# Designing a minibinder for the Tsr1 G domain

The target is the Bms1-type G domain of ribosome biogenesis protein Tsr1 from *Schizosaccharomyces pombe*.

Target sequence: APKVITIVPLCNNVDSWNVLTNLLRSIDPEASLPKFDKDSISYSTTIDRFKQNLLFLLPKREFYSLIDACKVSDYVIFVLSAVQEVDEFGELIVRTTQGQGISSVLSMVHDLSEVDSLKTRNEVKKSLQSFMNFFFSDQERVFAADVSQDALNVMRALCTSHPR

Starting binder: SLKAYYIALLIELSGIDPSDPDEVEKELEKFLSIREELREILENGKDDSDEELEKKFDELQKKVEKEMHPKVAEYLKPVLKQVAVIKKVRRNR

Predicted complex (target, then binder):
Amino acid sequence: APKVITIVPLCNNVDSWNVLTNLLRSIDPEASLPKFDKDSISYSTTIDRFKQNLLFLLPKREFYSLIDACKVSDYVIFVLSAVQEVDEFGELIVRTTQGQGISSVLSMVHDLSEVDSLKTRNEVKKSLQSFMNFFFSDQERVFAADVSQDALNVMRALCTSHPR
Amino acid sequence: SLKAYYIALLIELSGIDPSDPDEVEKELEKFLSIREELREILENGKDDSDEELEKKFDELQKKVEKEMHPKVAEYLKPVLKQVAVIKKVRRNR
């Protein structure tokens, strides 16, 4: 059976399909997704390098859609932004999923490359890591969605780790 | 709703008696006041220097620590901190 992963945008400027594309391109730089269909909510793939079948759920940014997808997932990837704060809706989503007791959480940040200074990028990553760690105490890192090596590290974790 | 979520959060974190509507209302009003002040800081960020903005966030954090139950303050700390950091990044782009 495939590992099921939900991508959850915590900020209203996060493009979950772009995050998925970056994850796929970390394995195959030539990967592209078919033209996006606004009604599409999932994407299946096999990662030959790790011999793993993955099912990504990309629900619309709507409370019940996100919460229901998280309930059936082996992993949840929360995606924050370097240039847009987590709003009250994102806060509600994180808290609700925390209360559900989901097994495995990964954290990513969108748009980190738009921040010019390395010092400021590190400050952003620390702040967002601290935020996610408050809700999920094992969150030691926030991975940059637009950095190829970080995306690869996330894909490796999805493929080789055991969810709870 | 968002209001129902906040009530549930306050009951969980601060142990207020859910059957005491006056206590619930008091704690909720304090919490909403903090959230409204945060929204005002974000709205005014265009006109503030980085130092003025940082001072406003620091003052809000002190208000939270003074007025809210310690566990509610612990919850709000990372919430307010990420807002402060990201807002500074947004306005300097």

All structures, and all judgments of whether binding rises, falls or holds, are computed rather than measured.

## 1. R35F, Q82V

This mutant is expected to be a weaker binder than the starting design, though with some doubt. Originally, binder Arg35 forms salt bridges with target Glu88 and Glu91, while binder Gln82 hydrogen-bonds to the backbone of target Val86. Neither hydrophobic replacement can make those bonds. The binder docks differently, with Phe35 against target Glu62 and Tyr64, and Val82 against target Ile41 and Pro59.

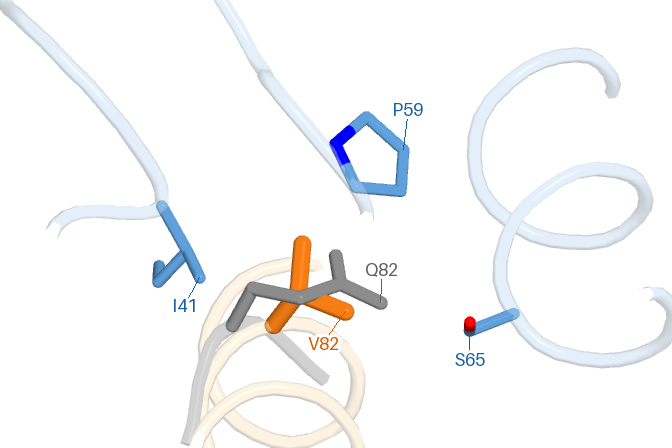
Q82V near target Ile41, Pro59 and Ser65, with the old binder overlaid on the new pose (old side chain gray, new orange, target residues blue). Each close-up shows one of several predicted models, with close polar atoms joined by dashes; the description keeps to bonds found in a majority of the models.

## 2. L9Y, L13Q, R90S

These replacements are predicted to be strongly deleterious. In the starting binder, Leu9 rests against target Arg95, Leu13 grazes it, and Arg90 pairs with target Glu85. The mutant cannot be placed reliably on the target, so its contacts cannot show whether added bulk, added polarity or lost charge matters most.

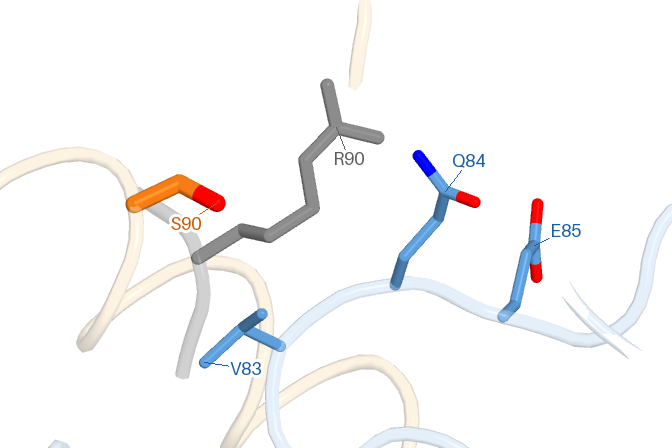
R90S with target Val83, Gln84 and Glu85.

## 3. P78L, I86V

The mutant is expected to be a weaker binder than the start. In binder helix 4, Ile86 lies along the target loop from Ala82 to Glu85 and reaches target Val124. The shorter valine loses Glu85 and Val124, which suggests a poorer fit. Binder Leu78 keeps proline's contact with target Phe134 but trades Phe131 for Ser130. The two effects are not separated.

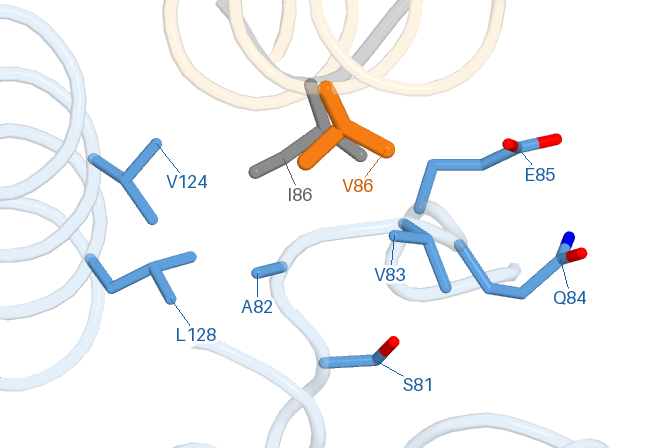
I86V with target Ser81 through Glu85, Val124 and Leu128.

## 4. P78L, V79N

This pair is predicted to be deleterious, leaving the start as the running best. Binder Leu78 again meets target Ser130 and Phe134. Where binder Val79 leans on target Glu91, asparagine hydrogen-bonds to it and touches target Phe131. Binder Tyr6 meanwhile loses its hydrogen bond to target Glu88. Removing water from an amide beside an aromatic patch may cost more than the new bond returns.

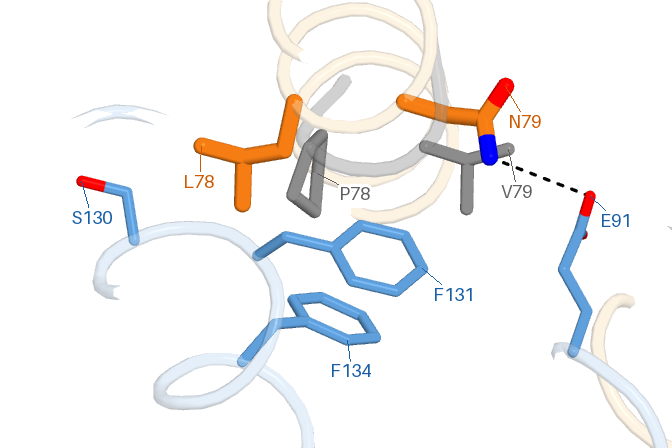
P78L and V79N with target Glu91, Ser130, Phe131 and Phe134.

## 5. L2I, Y5F, R90N

This mutant is expected to be a stronger binder and becomes the running best. In binder helix 1, Ile2 keeps leucine's contact with target Glu88, and Phe5 adds target Glu91 to the Leu92 and Arg95 contacts of tyrosine. Binder Asn90 gives up arginine's salt bridge to target Glu85 but hydrogen-bonds to the backbone of target Val83. A better-seated ring or that backbone bond could explain the gain, but neither is tested alone.

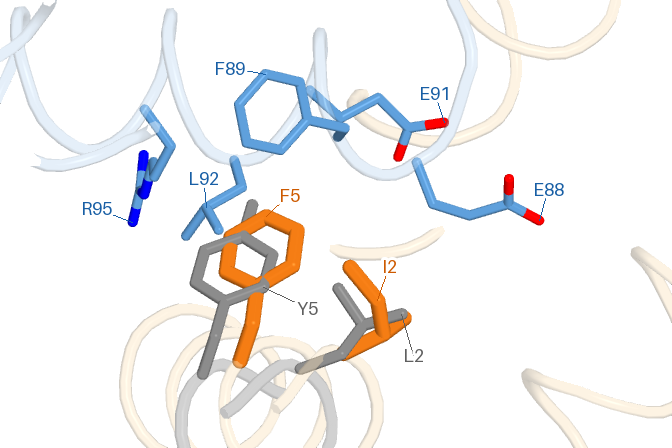
Y5F and L2I with target Glu88, Phe89, Glu91, Leu92 and Arg95.

## 6. L9F, E36K, K71R

The combination is predicted to be neutral and is not kept. Binder Phe9 retains leucine's contact with target Arg95 and extends to Phe134 and Phe135. However, binder Pro78 and Gln82 come away from target Phe131, possibly offsetting the added aromatic packing. Binder position 36 stays off the interface, and Arg71 only brushes target Phe134.

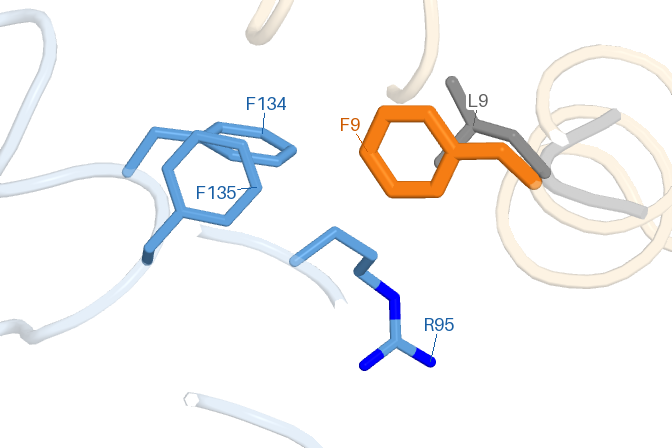
L9F with target Arg95, Phe134 and Phe135.

## 7. P78L, V79I

Predicted binding is about unchanged, so the running best stands. Binder Leu78 exchanges proline's contact with target Phe131 for Phe134, while binder Ile79 holds Phe131 but loses valine's contact with target Glu91. Binder Leu13 and Glu74 also reach target Phe134, yet Phe5 and Leu9 no longer rest on target Arg95. These gains and losses may cancel.

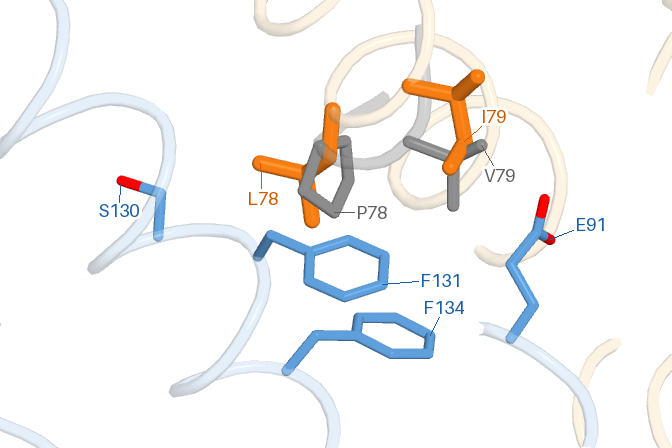
P78L and V79I with target Glu91, Ser130, Phe131 and Phe134.

## 8. L9F, E36K, G45S

These replacements are predicted to be neutral and are set aside. As in mutant 6, binder Phe9 spans target Arg95, Phe134 and Phe135, while binder Pro78 and Gln82 lose target Phe131. Binder positions 36 and 45 make no lasting contact before or after. The larger ring seems insufficient in this background.

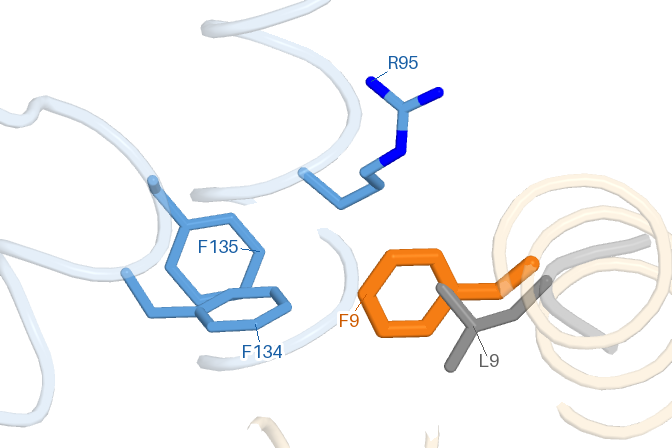
L9F beside target Arg95, Phe134 and Phe135.

## 9. E74W, I86K

The mutant is expected to be a far weaker binder. In the running best, Glu74 only skims target Phe134, whereas Ile86 nestles between the target's Ala82 to Glu85 loop and Val124. No dependable docking emerges for the mutant. Forcing a charge into the isoleucine's place is a plausible cause, although the bulky tryptophan could also interfere.

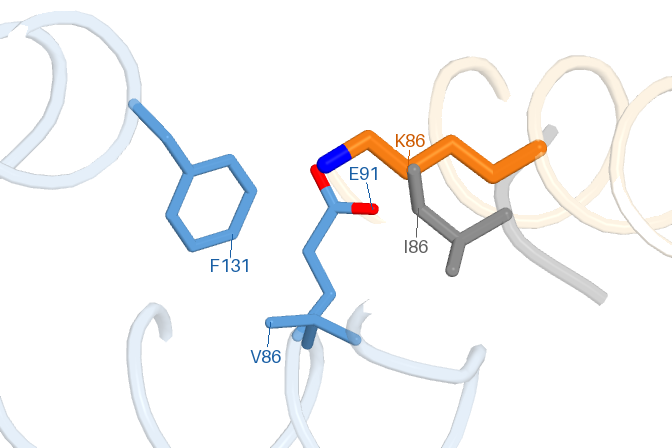
I86K near target Val86, Glu91 and Phe131, with the old binder overlaid on the new pose.

## 10. F5E, K81Y

This pair is predicted to be neutral and is not carried forward. Binder Glu5 keeps phenylalanine's contact with target Leu92 and forms a salt bridge with target Arg95, but binder Glu12 loses its own bridge to that arginine. One ion pair may simply substitute for another. Binder Tyr81 settles against target Ser127 and Ser130, where lysine makes little contact, without a net benefit for the mutant.

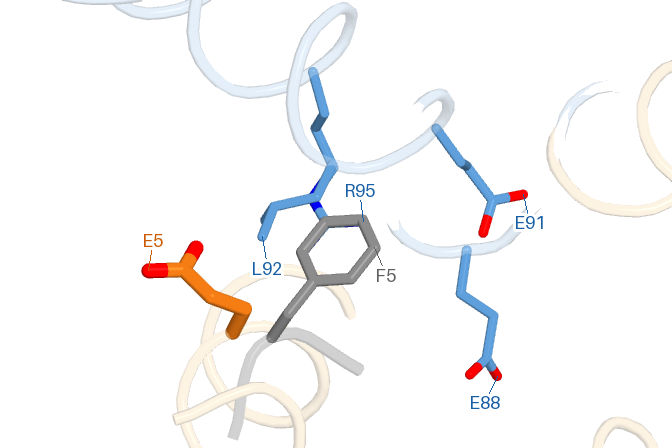
F5E with target Glu88, Glu91, Leu92 and Arg95.

## 11. R35Q, R93V

Replacing both arginines is predicted to be deleterious. Binder Gln35 loses the salt bridge to target Glu91 and scarcely reaches Glu88. Binder Val93 still touches target Val83 but cannot pair with Glu114. The bridge from binder Arg39 to target Glu88 also disappears. This acidic surface appears to favor positive partners, though the share of each arginine is unresolved.

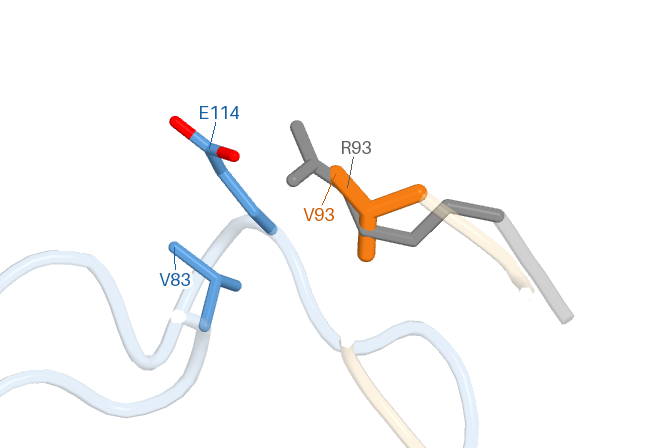
R93V with target Val83 and Glu114.

## 12. L9F, P78L

Together these replacements are predicted to be beneficial, and both enter the running best. Binder Phe9 adds target Phe134 and Phe135 to leucine's Arg95 contact, and binder Leu78 covers target Ser130 and Phe134 where proline covers Ser130 and Phe131. Binder Leu13, Lys71 and Glu74 also close around Phe134. Neither replacement gives a gain with its earlier partners, so they may cooperate, enclosing this target ring from helices 1 and 4.

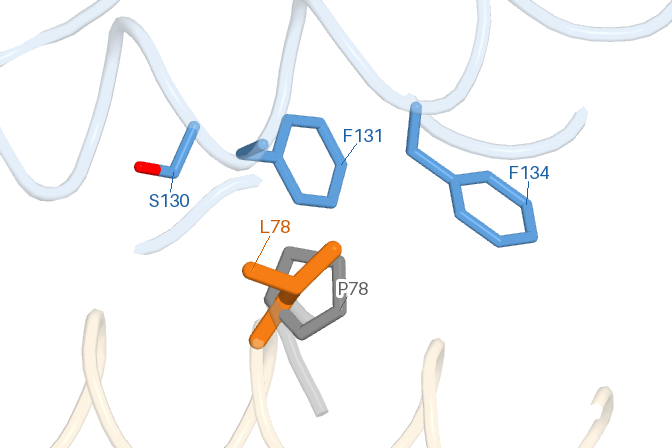
P78L with target Ser130, Phe131 and Phe134.

## 13. S19N, S33G, L78P

This mutant is expected to be a weaker binder. Restored binder Pro78 touches target Ser130 but not Phe134, which binder Leu13, Lys71 and Glu74 also release. That supports a partnership between binder Phe9 and Leu78. Binder positions 19 and 33 lie off the interface, although glycine at 33 could destabilize helix 2 and add to the loss.

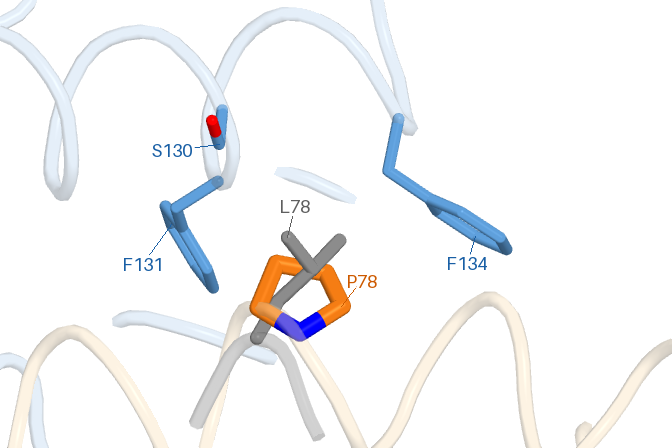
L78P with target Ser130, Phe131 and Phe134.

## 14. Y6T, Q82S, V83Y

The set is predicted to be strongly deleterious. In the running best, Tyr6 hydrogen-bonds to target Glu91, and Gln82 to the backbone of target Val86. The shorter Thr6 bonds to target Arg95 instead, and Ser82 makes a backbone hydrogen bond with target Ser127. Binder Tyr83 keeps valine's contact with target Glu85 and takes over both vacated partners, while helix 1 shifts its contacts. The new bonds may come at the expense of the overall fit.

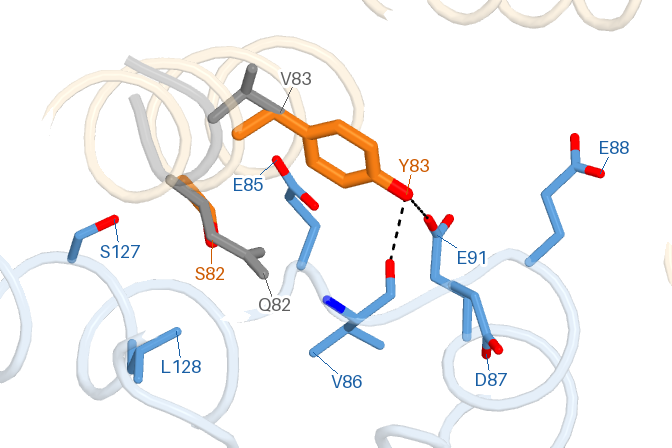
Q82S and V83Y with target Glu85 through Glu88, Glu91, Ser127 and Leu128.

## 15. G45S, V79I

The mutant is expected to be a slightly stronger binder and becomes the running best. Binder Val79 hardly reaches target Glu91 and Phe131, whereas isoleucine, one carbon larger, rests against Phe131. It may fill space left once Phe9 and Leu78 are both present, which would fit the absence of a gain in mutant 7. Binder Ser45 sits in a loop without lasting target contact, but its contribution cannot be excluded.

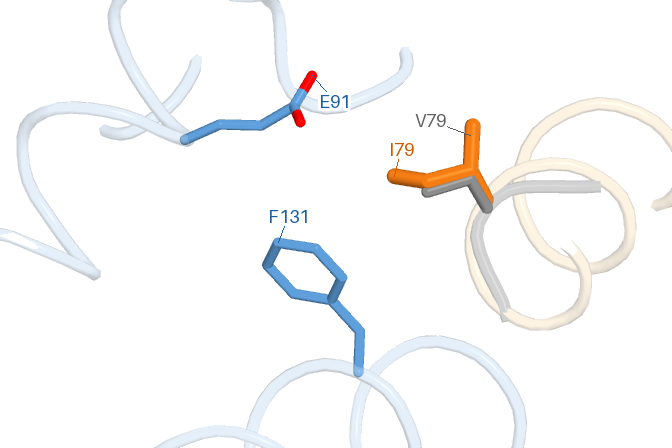
V79I with target Glu91 and Phe131.

## 16. D47N, K81N

These replacements are predicted to be neutral and are not kept. Binder Asn81 hydrogen-bonds to target Ser127, which lysine only grazes, while binder Gln82 loses its packing against target Val86. Binder position 47 remains off the interface. As in mutant 10, extra contact at position 81 brings no evident advantage.

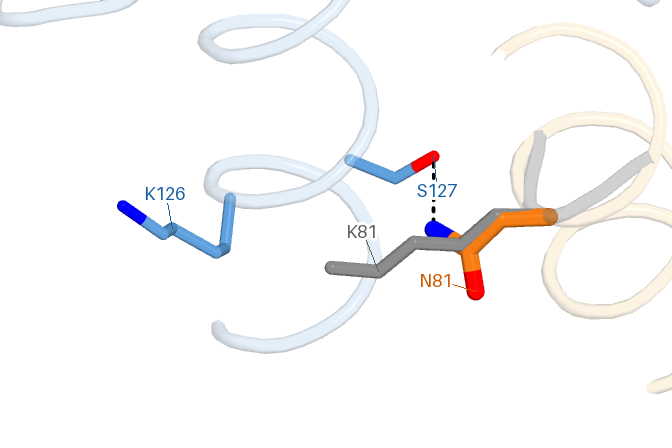
K81N with target Lys126 and Ser127.

## The overall best design

Mutant 15 is the overall best, carrying L2I, Y5F, L9F, G45S, P78L, V79I and R90N. It is expected to be a far stronger binder than the start, and its interface is modelled with confidence.

Final binder: SIKAFYIAFLIELSGIDPSDPDEVEKELEKFLSIREELREILENSKDDSDEELEKKFDELQKKVEKEMHPKVAEYLKLILKQVAVIKKVNRNR

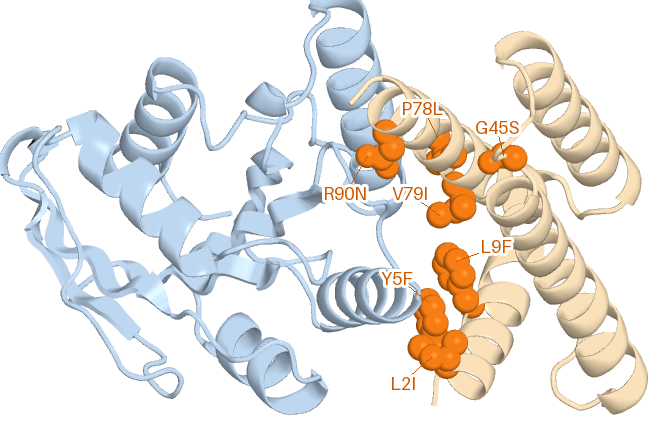
The final complex, with the target pale blue, the binder pale orange and side chains that differ from the start as orange spheres.

## What this target wants

The predictions favor hydrophobic cover over target Phe131, Phe134 and Phe135. In the binder, that means aromatic Phe9 together with aliphatic Leu78, supported by Leu13, Tyr75 and Ile79. Binder Ile86 supplies a branched, nonpolar side chain for the target loop from Ala82 to Glu85.

Around this packing, they favor complementary polar groups. Binder Arg35 and Arg93 pair with target Glu91 and Glu114, and binder Glu12 with target Arg95. Binder Tyr6 and Tyr75 hydrogen-bond to target Glu91, while the amides of binder Gln82 and Asn90 engage the backbone of target Val86 and Val83. Binder positions 5 and 81 appear more tolerant.

Because the replacements come in groups, the warnings are inferences. The predictions argue against removing the binder's charges at 35 and 93, shortening Tyr6 or Gln82, enlarging its Val83, making position 79 polar, shrinking or charging Ile86, and restoring Pro78 once Phe9 is in place.